A site made of β-strands and loops asks two things of a binder: it must cover exposed nonpolar side chains, and it must find partners for the backbone and acidic groups among them. Here that site belonged to the sHSP domain of the mitochondrial 26.5 kDa heat shock protein of Arabidopsis thaliana, and the binder was an antibody Fv. All structures and binding changes below were computed, not measured.

Target sequence: IFDNFNVNPFQLMGQVKEQDDCYKLRYEVPGLTKEDVKITVNDGILTIKGDHKAEEEKGSPEEDEYWSSKSYGYYNTSLSLPDDAKVEDIKAELKNGVLNLVIPRTEKPKKNVQEISVE

Starting Fv: VH: QVQLVQSGAEVKKPGSSVKVSCKASGGVLLGQGINWVRQAPGQGLEWMGGIYPRFDTTNYAQKFQGRVTITADKSTSTAYMELSSLRSEDTAVYYCARTLPFLPPNRYTFSVWGQGTTVTVSS VL: QSVLTQPPSASGTPGQRVTISCSGSSSNIGAGGVNWYQQLPGTAPKLLIYWNNFRPSGVPDRFSGSKSGTSASLAISGLQSEDEADYYCAAAESSTGTAVFGGGIKLTVL

Modelled complex:
Amino acid sequence: IFDNFNVNPFQLMGQVKEQDDCYKLRYEVPGLTKEDVKITVNDGILTIKGDHKAEEEKGSPEEDEYWSSKSYGYYNTSLSLPDDAKVEDIKAELKNGVLNLVIPRTEKPKKNVQEISVE
Amino acid sequence: QVQLVQSGAEVKKPGSSVKVSCKASGGVLLGQGINWVRQAPGQGLEWMGGIYPRFDTTNYAQKFQGRVTITADKSTSTAYMELSSLRSEDTAVYYCARTLPFLPPNRYTFSVWGQGTTVTVSS
Amino acid sequence: QSVLTQPPSASGTPGQRVTISCSGSSSNIGAGGVNWYQQLPGTAPKLLIYWNNFRPSGVPDRFSGSKSGTSASLAISGLQSEDEADYYCAAAESSTGTAVFGGGIKLTVL
């Protein structure tokens, strides 16, 4: 991640909110629908891929000036997960160009006290 | 909450080396970039380099290339910064810092900082 | 010399709004986000703003950030005496894949 680091135009940047029981992520992804977005987790890395295509036709086939074109948007972002993320319970929702993720946290033992079990 | 606890102050002679440790409380470094930033007396912050422990990859500021080595021990959740061939101008407070989760580490957003380690280089 | 340029000092009175500036280039601020750090005397820096205008948990909403082109601003509204500190802007340098800081600005609350 550190060698030849470049600003990646395909990286998403969003707001991260840490709560006691979860993390909430918010990404603006204008023009994408849920079918355009793929979210995967592998080995502690969360990957968000978006493939945004817009197709445009000018004229009709009967006209000498007929043409068509495609415009292309692409997102591919890999993000580090904290160790207390419950990967299996991640929920994602895309509405109105906003991708929201809710990532529950595992409950960890409190570090300041060593608890000794009593039978 | 994660805390970064650094080793204690050091007094060193020119030409020697110093190795500063940075231990994450809660025992977790995976998935986060660990970076070292120094601050000479009365001066600003200066990035030295960092490591991404998950893949054991490092990056160093050109100024320190060849003199700095940054490592991590995943089993103890501890990162180290070693600076060799010390000079008086290396007198500074050395901070470790961890990047914010859920952001690309190459954006260098340092959300958690150690308390700092004072290194004094004098003859 | 720092890669990002900040004025050396600023001042204000309690209750005022102050704006702290940071200038960079197309390869750092112009290409990415700006982070802001607060450093109280004798303490480690604290992340105040990330990616131009996002606040981490626990940072009051009277701190706000913005970016325009290759310049960034931190605004502090309702200035309080505890806001007296050094403030650093920071960014990634895309040409080298490194981190860069401004020289810092000392904010005095009168």
């Amino acid at each position: 991640i550190f060698d030849n680091f470049n600003v990646n135009p395909f990286q998403l940047m969003g707001q991260v909110k840490e709560q006691d029981d979860c993390y909430k992520l918010r990404y603006e992804v204008p023009g994408l629908t849920k079918e355009d977005v793929k979210i995967t987790v592998n080995d502690g890395i969360l990957t968000i891929k978006g493939d945004h295509k817009a197709e445009e036709e000018k004229g009709s086939p009967e006209e000498d000036e007929y043409w068509s074109s495609k415009s292309y948007g692409y997102y591919n972002t890999s993000l580090s997960l904290p160790d207390d993320a419950k990967v299996e319970d991640i929920k994602a929702e895309l509405k109105n160009g906003v991708l929201n993720l809710v990532i529950p946290r595992t409950e960890k033992p409190k570090k300041n006290v060593q608890e000794i079990s009593v039978e | 909450q994660v805390q970064l606890v650094q080793s204690g102050a050091e007094v060193k002679k020119p030409g020697s080396s110093v190795k500063v440790s940075c231990k994450a409380s809660g025992g977790v470094l995976l998935g986060q970039g660990i970076n070292w930033v120094r601050q000479a007396p009365g001066q600003g912050l200066e990035w030295m380099g960092g490591i991404y422990p998950r893949f054991d990859t490092t990056n160093y500021a050109q100024k320190f290339q060849g003199r700095v080595t940054i490592t991590a021990d995943k089993s103890t959740s501890t990162a180290y910064m070693e600076l060799s061939s010390l000079r008086s101008e290396d007198t500074a407070v050395y901070y470790c810092a961890r990047t914010l989760p859920f952001l690309p580490p190459n954006r260098y957003t340092f959300s958690v900082w150690g308390q700092g380690t004072t290194v004094t280089v004098s003859s | 010399q720092s890669v990002l340029t900040q004025p050396p000092s600023a001042s204000g009175t309690p209750g005022q709004r102050v704006t702290i500036s940071c200038s960079g280039s197309s390869s750092n601020i112009g290409a990415g986000g700006v982070n802001w750090y607060q450093q109280l005397p004798g303490t480690a820096p604290k992340l105040l703003i990330y990616w131009n205008n996002f606040r981490p948990s626990g940072v009051p909403d009277r701190f706000s950030g913005s970016k325009s082109g290759t310049s960034a601003s931190l605004a502090i509204s309702g200035l309080q005496s505890e806001d007296e500190a050094d403030y650093y802007c920071a960014a990634a340098e895309s040409s080298t894949g490194t981190a860069v800081f401004g020289g810092g600005i000392k904010l005095t609350v009168l």

Binder residues carry H: or L: for the heavy or light chain, and target residues have no prefix. Numbering is sequential along each chain, not by an antibody scheme. Each design was made from the best so far, called the template.

The first design was H:Gly31Tyr/H:Thr57Met/H:Asn59Met. The glycine backbone had hydrogen-bonded to Ser80, the threonine had grazed Ile1 and Phe2, and the asparagine had no steady partner. Against the template, the trio was predicted to lose on binding. No reliable pose emerged, so contacts could not explain the loss.

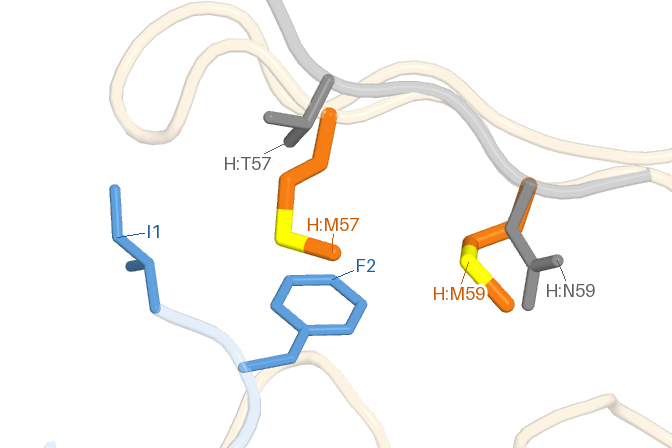
H:Thr57Met/H:Asn59Met near Ile1 and Phe2, with the old binder laid onto the new pose, old side chains gray, new ones orange and target residues blue. The close-ups each come from a single predicted structure, whose polar contacts are dashed; the text counts only contacts that most of the models share.

H:Tyr52Leu/H:Leu103Ile changed a CDR-H2 ring that lay against Phe2 and a CDR-H3 leucine that brushed Met13, Gly14, Leu79 and Ser80. The pair was predicted to be highly beneficial for binding and became the template. H:Leu52 touched Phe2 and Phe5, and H:Ile103 settled against Met13 and Val16. The added nonpolar contact perhaps outweighed lost hydrogen bonds to Ser80 and Leu81, though neither substitution could be credited alone.

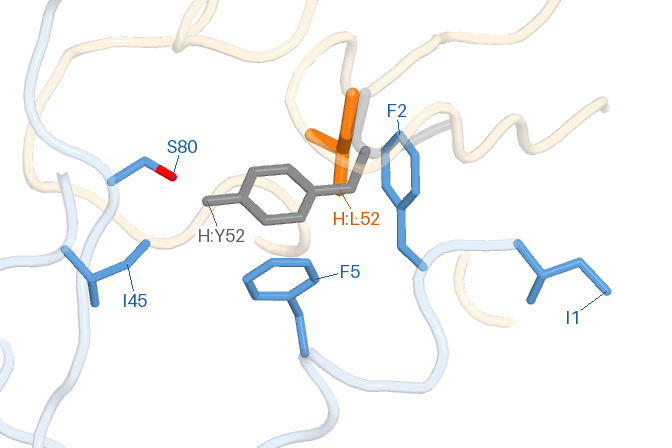
H:Tyr52Leu with Ile1, Phe2, Phe5, Ile45 and Ser80.

H:Leu30Ser/H:Leu52Tyr replaced a CDR-H1 leucine that scarcely reached Asp83, along with the leucine on Phe2 and Phe5. The computed verdict was neutral for binding, and the template stayed. H:Ser30 hydrogen-bonded to Asp83, while H:Tyr52 kept both phenylalanines and bonded to Ser80. Packing lost elsewhere may have offset these gains.

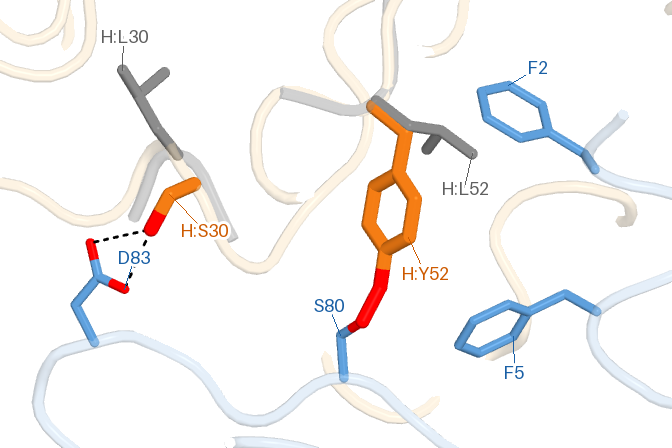
H:Leu30Ser/H:Leu52Tyr with Phe2, Phe5, Ser80 and Asp83.

In CDR-L2, L:Trp51Asp/L:Phe54Tyr altered a tryptophan resting on Met13 and a phenylalanine covering Gly14 and Gln15. This design was predicted to bind less well than the template. L:Asp51 still met Met13, but L:Tyr54 kept only Gln15. A carboxylate is a poor substitute for an indole beside methionine, which plausibly contributed.

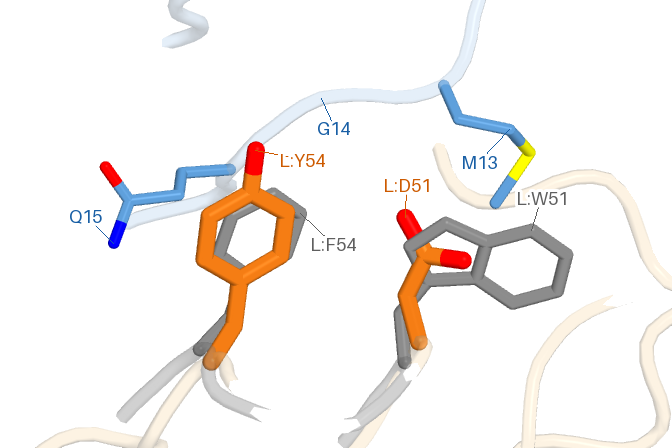
L:Trp51Asp/L:Phe54Tyr beside Met13, Gly14 and Gln15.

Next came H:Phe102Val/H:Ser111Tyr/L:Trp51Val. The CDR-H3 phenylalanine had sat among Val16, Tyr23, Leu25, Leu46, Leu79, Leu81, Pro82 and Ile103. The serine had no lasting contact, and the tryptophan lay on Met13. The set was expected to be very detrimental to binding, and it gave no dependable pose. Valine probably could not fill so large a hydrophobic pocket, although that substitution was never tested alone.

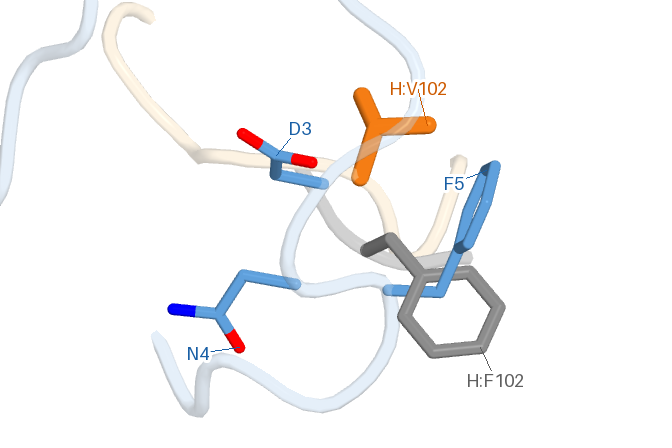
H:Phe102Val with Asp3, Asn4 and Phe5, the old binder laid onto the new pose.

H:Leu52Val/H:Pro104Ile shortened the leucine on Phe2 and Phe5 and replaced a CDR-H3 proline lying against Gln11, Met13 and Leu79. The predicted verdict was strongly destabilizing for binding. H:Val52 kept only Phe2, and H:Ile104 traded Met13 for Phe5. The loop may have needed proline's backbone constraint, or the valine may have been too short.

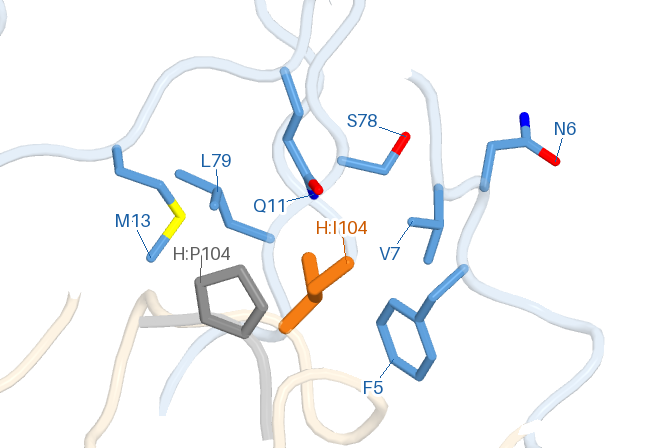
H:Pro104Ile among Phe5, Gln11, Met13 and Leu79.

H:Pro104Tyr/L:Phe54Ser changed the same proline together with the ring over Gly14 and Gln15. Against the template, it lost heavily on modelled binding. The pose was too uncertain to read, but a second setback on replacing the proline fitted a role in shaping CDR-H3. Removing the light-chain ring could also have mattered.

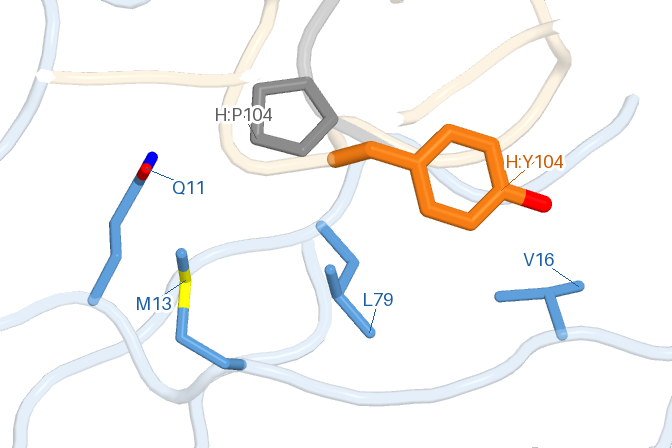
H:Pro104Tyr with Gln11, Met13, Val16 and Leu79.

In CDR-H1, H:Val28Tyr/H:Leu30Arg/H:Gln32Ile replaced a valine on Asp83, the leucine near it, and a glutamine skimming Ser80, Leu81 and Pro82. Relative to the template, this was predicted to be detrimental to binding. H:Tyr28 spread over Asp83, Asp84, Lys108 and Pro109 and hydrogen-bonded to Thr106, H:Arg30 formed a salt bridge with Asp83, and H:Ile32 had no steady partner. These peripheral gains may not have repaid the loss of Met13 packing by H:Ile103 and H:Pro104.

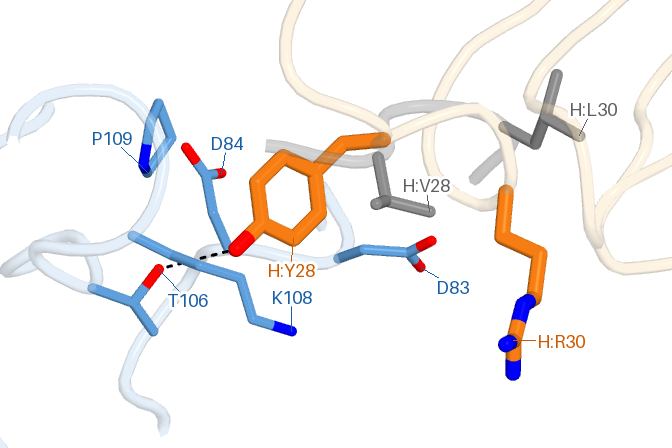
H:Val28Tyr/H:Leu30Arg with Asp83, Asp84, Thr106, Lys108 and Pro109.

H:Gln32Ile/H:Thr58Val changed that glutamine again, plus a CDR-H2 threonine in light contact with Ile1 and Phe2. The modelled effect on binding was destabilizing. H:Ile32 only grazed Ser80, and H:Val58 made a backbone hydrogen bond with Ile1. The same two CDR-H3 residues let go of Met13, again a possible cause.

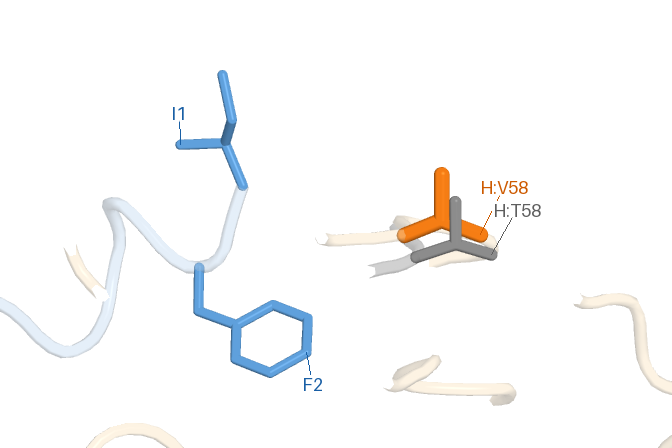
H:Thr58Val beside Ile1 and Phe2.

H:Asn59Met/H:Pro105Met replaced an asparagine that in this template lay against Ile1 and Phe2, and a CDR-H3 proline on Phe5. The pair fell far behind the template on computed binding. With no trustworthy pose, added loop flexibility was only a guess at the reason.

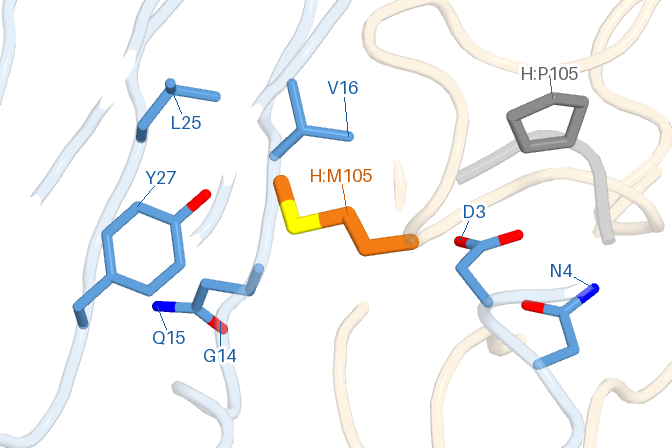
H:Pro105Met with Gly14, Gln15, Val16, Leu25 and Tyr27, the old binder laid onto the new pose.

H:Leu30Ser/H:Gln32Tyr/H:Ile103Leu changed two residues with only glancing contacts along Ser80 to Asp83, and the isoleucine on Met13 and Val16. It was predicted to benefit binding and became the template. In a shifted pose, H:Ser30 hydrogen-bonded to Asp83, H:Tyr32 bonded to Glu18 and Tyr23, and H:Leu103 paired backbone to backbone with Ser80. Turning loose contacts into hydrogen bonds probably helped, though the credit belonged to the set.

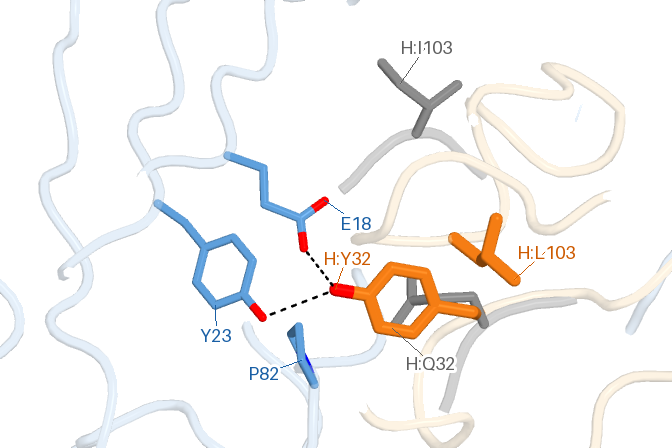
H:Gln32Tyr/H:Ile103Leu with Glu18, Tyr23 and Pro82, the old binder laid onto the new pose.

H:Val28Ser/H:Leu52Tyr replaced a valine that now had no steady contact and the leucine on Phe2. The computed verdict was severely destabilizing for binding. The pose moved, H:Ser28 found no partner, and H:Tyr52 hydrogen-bonded to Ser80 while H:Arg54 lost its bonds to Ser80 and Leu81. Since this tyrosine had been tolerated earlier, the valine may have mattered indirectly, perhaps by supporting CDR-H1.

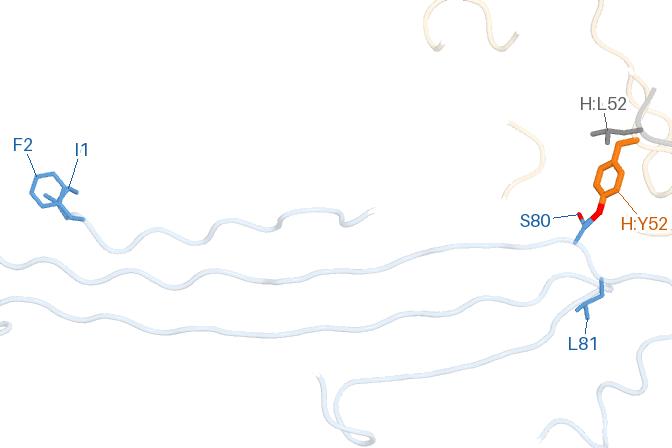
H:Leu52Tyr with Ile1, Phe2, Ser80 and Leu81.

H:Leu52Tyr/L:Asn53Arg paired the same substitution beside Phe2 with one at a CDR-L2 asparagine that had no regular partner. Against the template, it was predicted to tie on binding and was not kept. H:Tyr52 made no steady contact, and L:Arg53 just reached Glu28. As the pose shifted, H:Tyr32 lost its hydrogen bonds and H:Gly31 gained one to Ser80, part of a possibly even exchange.

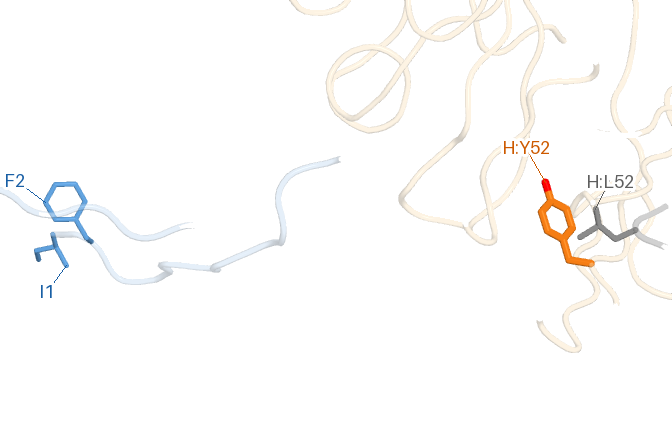
H:Leu52Tyr with Ile1 and Phe2.

H:Val28Ser/H:Leu52Phe/H:Leu103Val changed the unengaged valine, the leucine on Phe2, and the leucine whose backbone paired with Ser80. The combination was expected to be very detrimental to binding. In another shifted pose, H:Ser28 and H:Phe52 merely brushed Asp83 and Ser80 respectively, and H:Val103 lay on Met13 without the backbone bond. H:Ser30 and H:Tyr32 also lost their hydrogen bonds, so a disrupted polar network was a plausible cause.

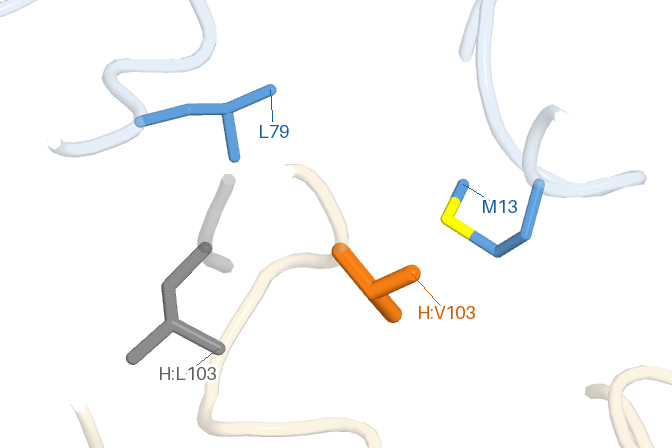
H:Leu103Val with Met13 and Leu79, the old binder laid onto the new pose.

H:Leu52Tyr/H:Thr109Ile replaced the leucine on Phe2 and a CDR-H3 threonine with no consistent contact. The predicted verdict was stabilizing for binding, and this became the template. The pose shifted, placing H:Tyr52 against Ser80 and H:Ile109 on Met13, while H:Tyr32 gave up its bonds to Glu18 and Tyr23. Because H:Leu52Tyr had brought no gain in other pairings, the isoleucine's nonpolar contact was the likelier contributor, though it was not tested alone.

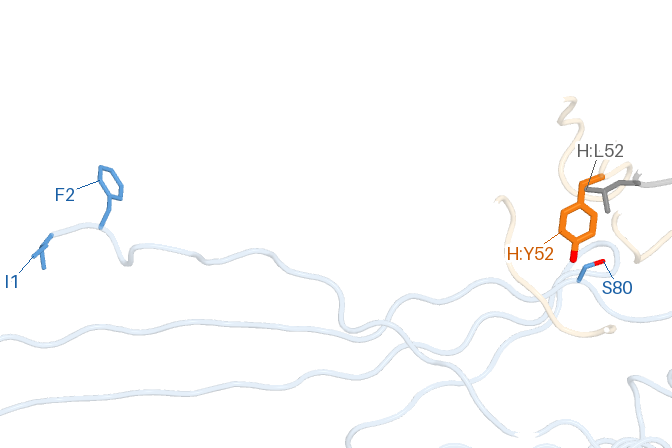
H:Leu52Tyr with Ile1, Phe2 and Ser80.

That design was the best overall, with predicted binding far better than at the start. Heavy-chain positions 52 and 103 had returned to their original residues, leaving H:Leu30Ser/H:Gln32Tyr/H:Thr109Ile as the net change.

Final Fv: VH: QVQLVQSGAEVKKPGSSVKVSCKASGGVLSGYGINWVRQAPGQGLEWMGGIYPRFDTTNYAQKFQGRVTITADKSTSTAYMELSSLRSEDTAVYYCARTLPFLPPNRYIFSVWGQGTTVTVSS VL: QSVLTQPPSASGTPGQRVTISCSGSSSNIGAGGVNWYQQLPGTAPKLLIYWNNFRPSGVPDRFSGSKSGTSASLAISGLQSEDEADYYCAAAESSTGTAVFGGGIKLTVL

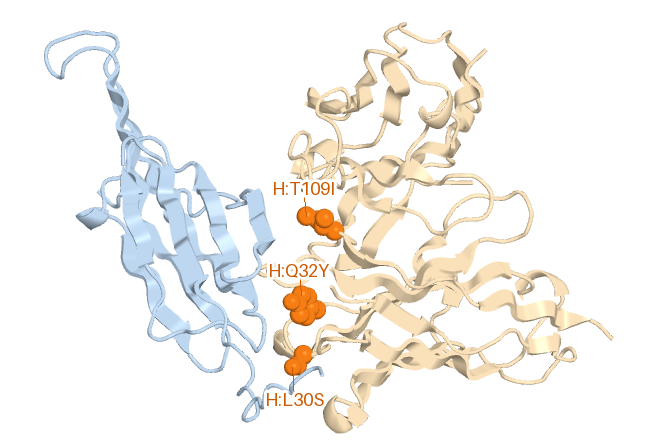
The whole final complex, with the target pale blue, the binder pale orange and side chains that differ from the start as orange spheres.

The predictions favored a large aromatic side chain, H:Phe102, in the pocket of Tyr23, Leu25, Leu79, Leu81, Pro82 and Ile103, with its backbone and that of H:Leu103 paired to Ser80. Around Met13 they favored broad nonpolar cover, supplied by H:Leu103, H:Ile109, L:Tyr50, L:Trp51 and L:Phe54. Asp83 took polar partners in the best design, a hydrogen bond from H:Ser30 and a salt bridge from H:Arg54. Nearby, the rings of H:Tyr32, H:Tyr52 and H:Phe55 covered Pro82, Ser80 and Ile45 respectively, although leucine also served at heavy-chain position 52.

The predictions disfavored designs that shrank H:Phe102, replaced H:Pro104 or H:Pro105, stripped the CDR-L2 aromatics, or carried H:Gly31Tyr, H:Gln32Ile or H:Val28Ser, though each of these came with other substitutions. Extra contacts at the rim did not improve predicted binding when they came with looser packing on Met13 and no new backbone pairing to Ser80.